The surface this binder covers is formed mostly by helices, with nonpolar side chains lying among charged ones. It belongs to an HD domain-containing protein from Bacteroidales.

Target sequence: MTPNDSTSPTVRYKLSPEEEDRLVEAEFQDVLAGYLSSNHRKKVEIIERAFRFAKEAHKGIRRRSGEPYILHPIAVAKIASQEIGLGSTSICAALLHDVVEDTEYTVEDIEQHFGKKIAQLVAGLTKISGGIFGDKASAQAENFRKLLLTMGEDIRVVLIKMADRLHNMRT

Starting minibinder, 80 residues: GEKERDIKLLERFIKRLVNIVKAAEEEYRNKVKNDYPDKNSSGRVSPFDFLKNPKAKKLFIKRISKISKESIFEVIRLLQ

A model of the two together, with the target as the first chain:
Amino acid sequence: MTPNDSTSPTVRYKLSPEEEDRLVEAEFQDVLAGYLSSNHRKKVEIIERAFRFAKEAHKGIRRRSGEPYILHPIAVAKIASQEIGLGSTSICAALLHDVVEDTEYTVEDIEQHFGKKIAQLVAGLTKISGGIFGDKASAQAENFRKLLLTMGEDIRVVLIKMADRLHNMRT
Amino acid sequence: GEKERDIKLLERFIKRLVNIVKAAEEEYRNKVKNDYPDKNSSGRVSPFDFLKNPKAKKLFIKRISKISKESIFEVIRLLQ
Repeated sequence: MTPNDSTSPTVRYKLSPEEEDRLVEAEFQDVLAGYLSSNHRKKVEIIERAFRFAKEAHKGIRRRSGEPYILHPIAVAKIASQEIGLGSTSICAALLHDVVEDTEYTVEDIEQHFGKKIAQLVAGLTKISGGIFGDKASAQAENFRKLLLTMGEDIRVVLIKMADRLHNMRT
Repeated sequence: GEKERDIKLLERFIKRLVNIVKAAEEEYRNKVKNDYPDKNSSGRVSPFDFLKNPKAKKLFIKRISKISKESIFEVIRLLQ
């Protein structure tokens, strides 16, 4: 917390590091609460591990609005769980979805820590973010349709990407 | 406004995909029940197991293929 005088407007709108950490923890606990109320199997441990990994990976990174970056993956996980109804594998992928793009970690690192399924979802999300649909409108629609029609776990990738966009559009 | 319209468009598309997934999952569960009716099933079905069943997968693909080109164009715009 800054010791600035009463004329420092930024102090009014800025949380201390401790207050920010409490906010981050509270937002994550809200994700767990929604998940625990669902009909999914209760794989809490892996979700907690994914959160801790993502929190450390994004340490010191801020959103353009100034808050800790980790709040974005938490919000995407909340949408994935509570609005879409996805289970623990998708919640973990949502929490981890920007780790490979924004940090030194690789898809192989994700696989080592979280297994093949979660790593495959994260890899798919990174691929979509890299412009898999192409630059031309006609090619983009065809590539998206092909992605949907060839489905395996790709539909979860699409749903998580939509949760990501939904959060960005709402904020 | 345009932002609010785009948010609702994406929300509706998500609901449509979820409903298609649910329909395919229901078809798979019905298939399992019919194929193993006397099984005292402890009954855990892995998420997305319906993709391993040809009939349920075909239903999923059929419903996905009915999504209009116009809807896909709008969603692609929003995903970028």

All structures here are computed, and each reported effect comes from a prediction of the interface rather than a measurement. Each mutant is made from, and compared with, the best design so far, called the template. Substitutions are always in the binder.

## Positions 73, 78 and 79

What do Phe73→Leu, Leu78→Arg and Leu79→Tyr do in helix 4?

Result: The modelled interface deteriorates. Leu73 still touches the target's Ala137 and Ala141, but position 78 loses its backbone hydrogen bond to target Arg165, and position 79 leaves target Lys161, Met162 and Arg165. The starting design remains the template.

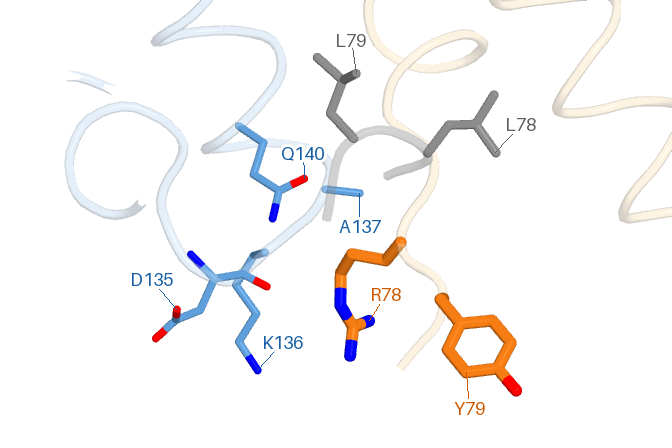
Leu79→Tyr and Leu78→Arg (old side chains gray, new orange) with target Asp135, Lys136, Ala137 and Gln140 (blue), the old binder overlaid on the new pose. Only one of the repeated predictions is pictured each time, with dashes for its possible hydrogen bonds; the text follows the consensus of the predictions, so the two can differ.

## Positions 10, 17 and 48

How do Leu10→Val and Leu17→Phe in helix 1 fare with Phe48→Tyr in helix 2?

Result: The set is predicted to be neutral and is not kept. Val10 trades target Met162, Arg165 and Leu166 for Met169, while Phe17 adds target Val158 and Tyr48 adds target Leu86. Gains and losses may cancel.

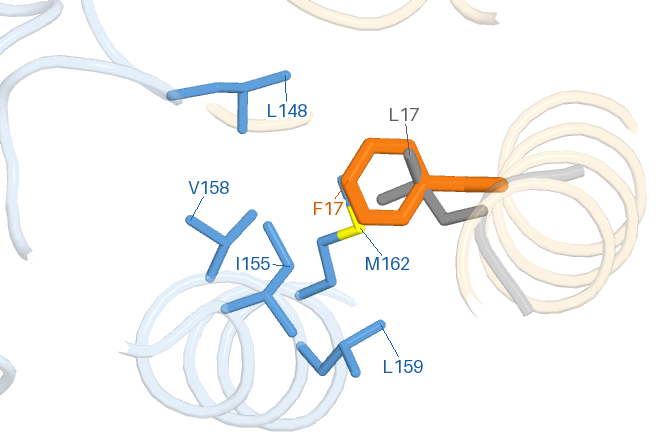
Leu17→Phe with target Ile155, Val158, Leu159 and Met162.

## Position 80

Does Gln80→Asn, at the binder's C-terminus, matter?

Result: Predicted binding is essentially unchanged, and the template stays. Glutamine only grazes the target's Phe133 and Gln140, and asparagine grazes just the latter, so little seems to be at stake.

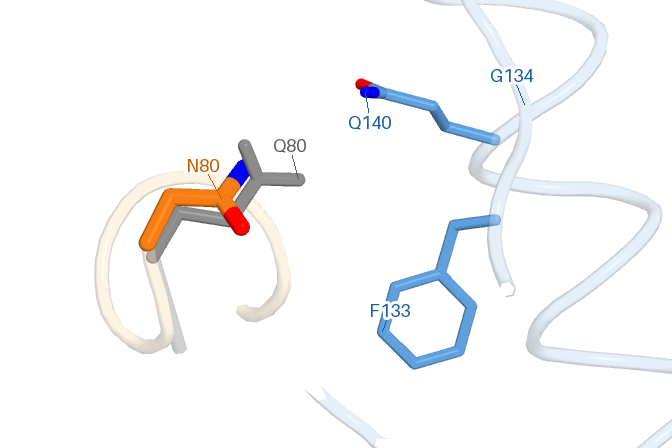
Gln80→Asn with target Phe133, Gly134 and Gln140.

## Position 76

What happens with Ile76→Val in helix 4?

Result: This mutant is expected to be a stronger binder and becomes the template. Valine, one carbon smaller, keeps the target's Phe133, Gln140 and Phe144 and adds Ala141. It may let the helix settle more comfortably, although some contacts elsewhere disappear.

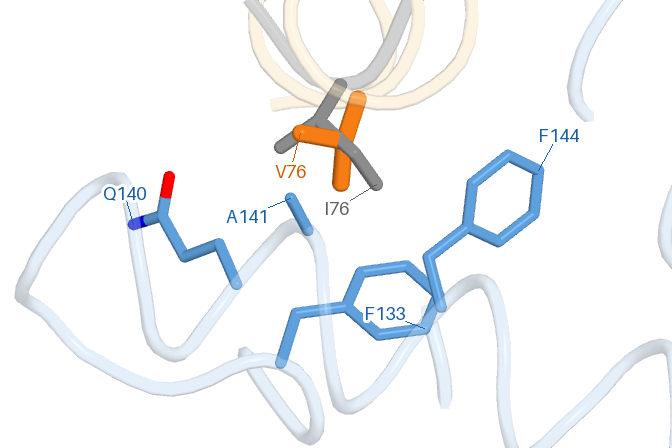
Ile76→Val with target Phe133, Gln140, Ala141 and Phe144.

## Positions 6, 10 and 73

What follows from Asp6→Glu and Leu10→Asp in helix 1, plus Phe73→His?

Result: The combination is predicted to be strongly deleterious and is discarded. The binder shifts: Asp10 leaves target Met162, Arg165 and Leu166 for Met169, His73 trades target Ala137 and Ala141 for Gln140, and Glu6 has no lasting partner. Burying a carboxylate is costly, which makes Asp10 a plausible but unproven cause.

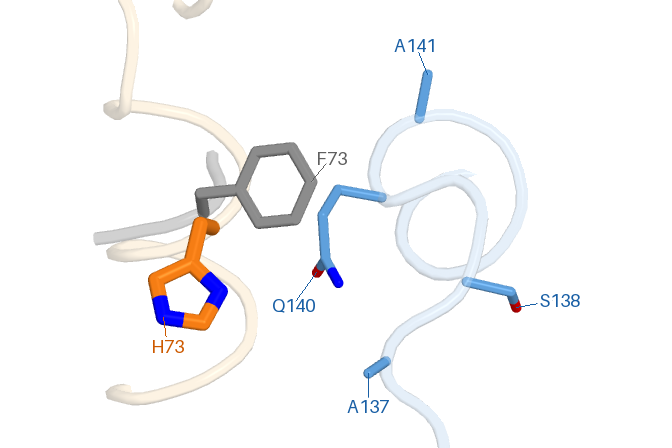
Phe73→His with target Ala137, Ser138, Gln140 and Ala141.

## Positions 13, 60 and 79

How about Phe13→Met, Phe60→Leu and Leu79→Gln, in helices 1, 3 and 4?

Result: A weaker binder is expected, so the template stands. Without their rings, positions 13 and 60 lose target Phe144 and Met151, respectively. Polar Gln79 leaves target Phe144 and Met162 for Arg165. Thinner nonpolar packing is the likely shared cost.

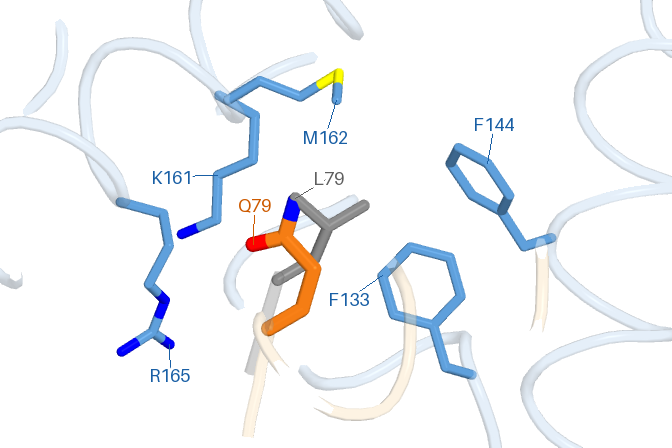
Leu79→Gln with target Phe144, Met162 and Arg165.

## Positions 44, 57 and 64

What comes of Arg44→Lys in a loop, with Lys57→Arg and Ile64→Lys in helix 3?

Result: The modelled interface deteriorates, and none is kept. Lys44 eases away from the target's like-charged Arg41, and Arg57 moves from target Met151 to Gly152. Lys64 retains target Leu148 and Leu149 and hydrogen bonds to the former's backbone, but that may not repay placing a charge beside two leucines.

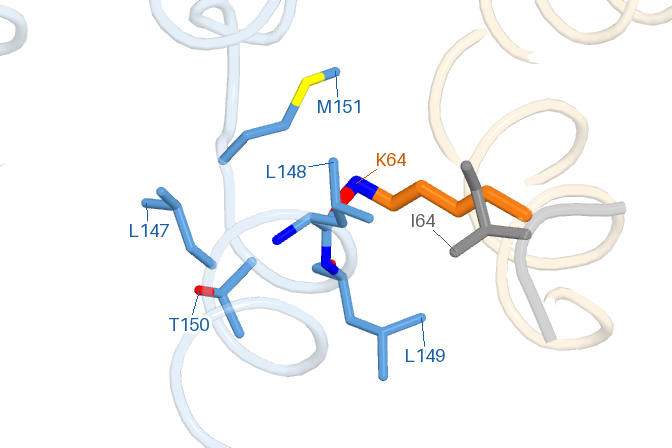
Ile64→Lys with target Leu148, Leu149 and Met151.

## Position 72

How does helix 4 respond to Ile72→Asp?

Result: This substitution is predicted to be deleterious and is dropped. Isoleucine rests against the target's Ala141 and Phe144, whereas aspartate finds no stable contact and the binder shifts. A short, charged side chain probably prefers water to this nonpolar patch.

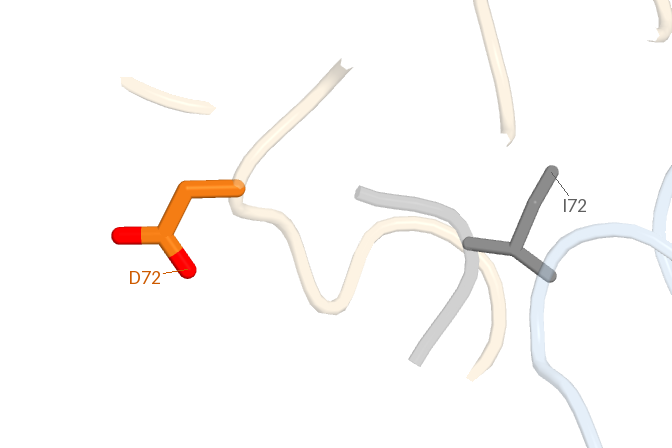
Ile72→Asp, with the old binder overlaid on the new pose and no target residue near enough to draw.

## Position 13

What does Phe13→Leu do by itself?

Result: Binding is expected to weaken, so Phe13 stays. Leucine holds target Met162 but loses target Phe144, just as methionine did. Being nonpolar seems insufficient here: the ring apparently has the reach to bridge both.

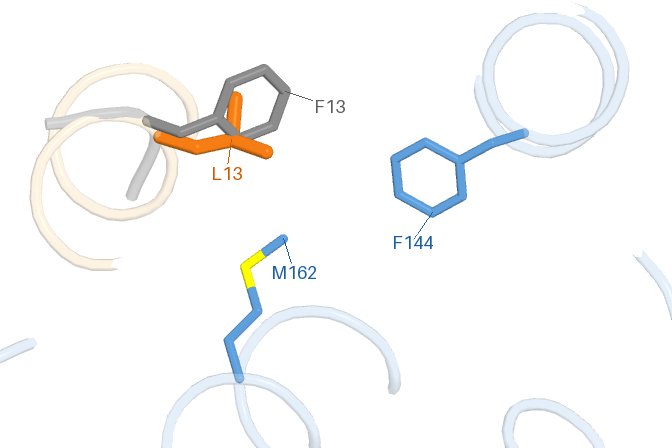
Phe13→Leu with target Phe144 and Met162.

## Positions 10, 17 and 64

What is the effect of Leu10→Phe, Leu17→Tyr and Ile64→Val?

Result: Together they are predicted to be deleterious, leaving the template unchanged. Phe10 adds target Met169, while Tyr17 and Val64 gain backbone-mediated hydrogen bonds with target Leu148 and Arg145. However, Tyr17 leaves target Met162, and the binder's Leu51 and Phe60 lose target Met151. The contacts do not single out a cause.

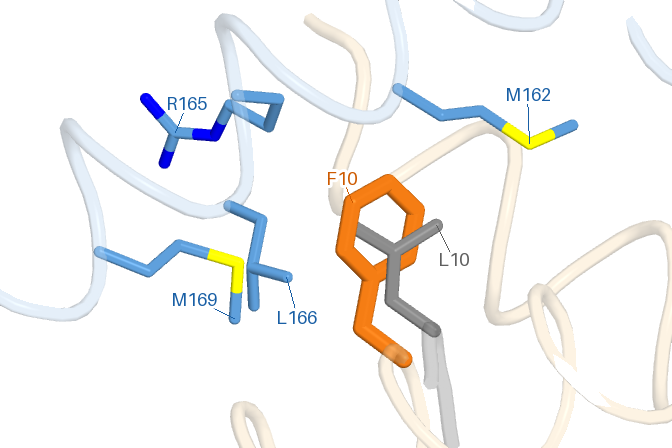
Leu10→Phe with target Met162, Arg165, Leu166 and Met169.

## Position 40

Does Asn40→Leu in a binder loop change anything?

Result: It is predicted to be neutral and is not adopted. Neither side chain engages the target consistently, so the added nonpolar surface presumably goes unused.

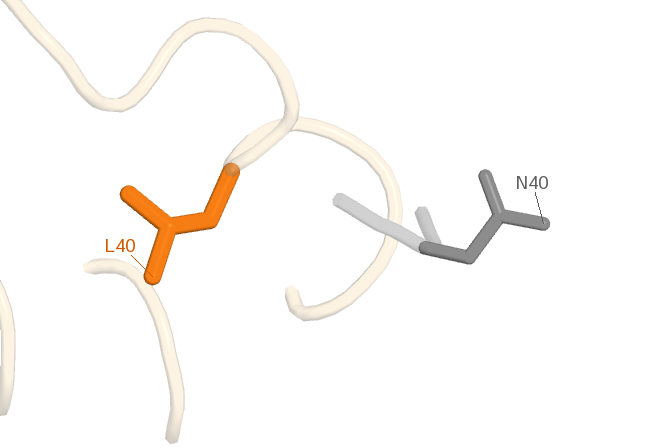
Asn40→Leu, with the old binder overlaid on the new pose and no target residue within drawing range.

## Positions 10, 11 and 65

What if Leu10→Phe and Glu11→Tyr in helix 1 join Ser65→Phe in helix 3?

Result: The mutant is expected to be a weaker binder and is set aside. Position 11 gives up target Leu166 and a salt bridge to target Arg170, touching target Glu83 instead. Phe10 again adds target Met169. Phe65 reaches target Phe144 and Leu148, but the binder shifts and its Phe13 loses target Phe144, suggesting that the added bulk displaces existing packing.

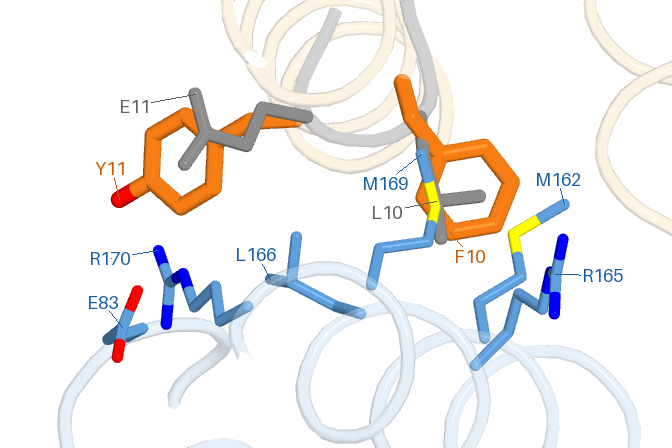
Leu10→Phe and Glu11→Tyr with target Glu83, Met162, Leu166, Met169 and Arg170.

## Positions 3, 48 and 52

How does Lys3→Ile in helix 1 combine with Phe48→Tyr and Lys52→Phe in helix 2?

Result: The modelled interface improves, and all three enter the template. Lys52 had no regular partner, whereas Phe52 lies against target Met151 and Asp154. Tyr48 adds target Leu159, and Ile3 keeps target Met169. Broader nonpolar coverage is a reasonable explanation, though no single substitution can take the credit.

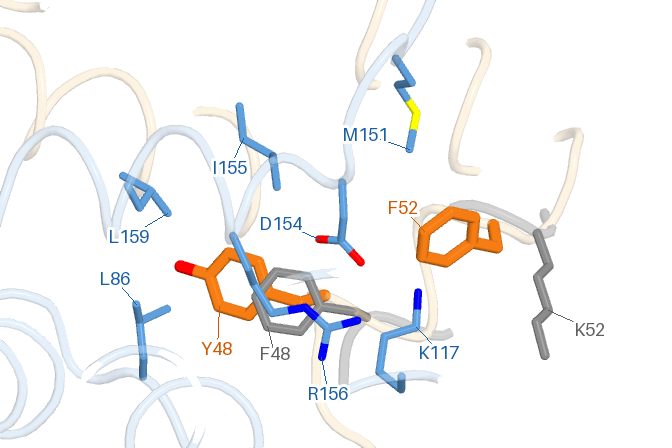
Phe48→Tyr and Lys52→Phe with target Leu86, Met151, Asp154, Ile155, Arg156 and Leu159.

## Positions 3, 52 and 76

What do Ile3→Lys, Phe52→Lys and Val76→Ile do together?

Result: These reversions are predicted to be deleterious, so the template holds. Position 52 loses target Met151 and Asp154, and position 76 loses target Phe133, although Lys3 gains a hydrogen bond to the backbone of target Met169. Tyr48, still present, apparently cannot sustain the accumulated gains alone.

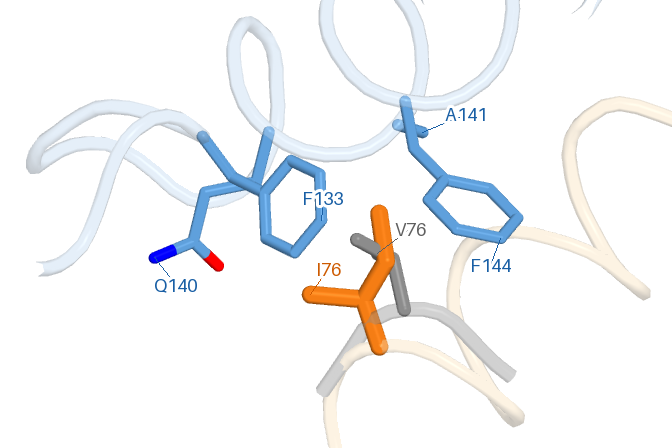
Val76→Ile with target Phe133, Gln140, Ala141 and Phe144.

## Position 10

How does Leu10→Tyr fare on its own?

Result: The modelled interface deteriorates, and leucine stays. Both side chains touch target Met162, Arg165, Leu166 and Met169, but with tyrosine the binder's Ile14, Leu17 and Val76 lose target Leu166, Met162 and Phe133, respectively. The larger ring may prop the surfaces apart.

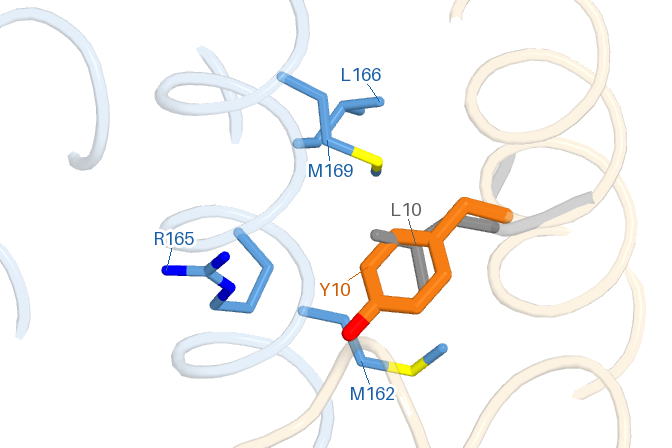
Leu10→Tyr with target Met162, Arg165, Leu166 and Met169.

## What this target wants

The best design carries Lys3→Ile, Phe48→Tyr, Lys52→Phe and Ile76→Val. Its interface is confidently modelled, and it is expected to be a much stronger binder than the start.

Final sequence: GEIERDIKLLERFIKRLVNIVKAAEEEYRNKVKNDYPDKNSSGRVSPYDFLFNPKAKKLFIKRISKISKESIFEVVRLLQ

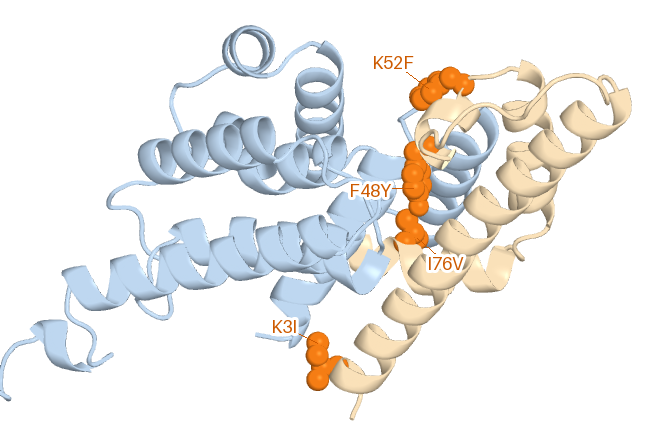
The final complex, with the target pale blue, the binder pale orange and side chains that differ from the start as orange spheres.

The predictions favor a broad nonpolar face with carefully sized side chains. On binder helix 1, that means a medium aliphatic residue, Leu10, against target Met162 and Leu166, and an aromatic ring, Phe13, spanning target Phe144 and Met162. The binder's Ile3, Ile7, Ile14 and Leu17 extend this strip, and its Glu11 pairs with target Arg170.

On helix 4, they favor nonpolar Ile72 and compact Val76 against target Ala141 and Phe144. Evidence from combined substitutions, which is less certain, supports Leu79, aromatic rings at 48, 52 and 60 around target Met151 and Ile155, and Ile64 beside target Leu148 and Leu149.

The predictions argue against aspartate at binder position 72, removing the ring at 13 and adding one at 10. They also suggest avoiding charges at 10 or 64 and polar replacements at 79.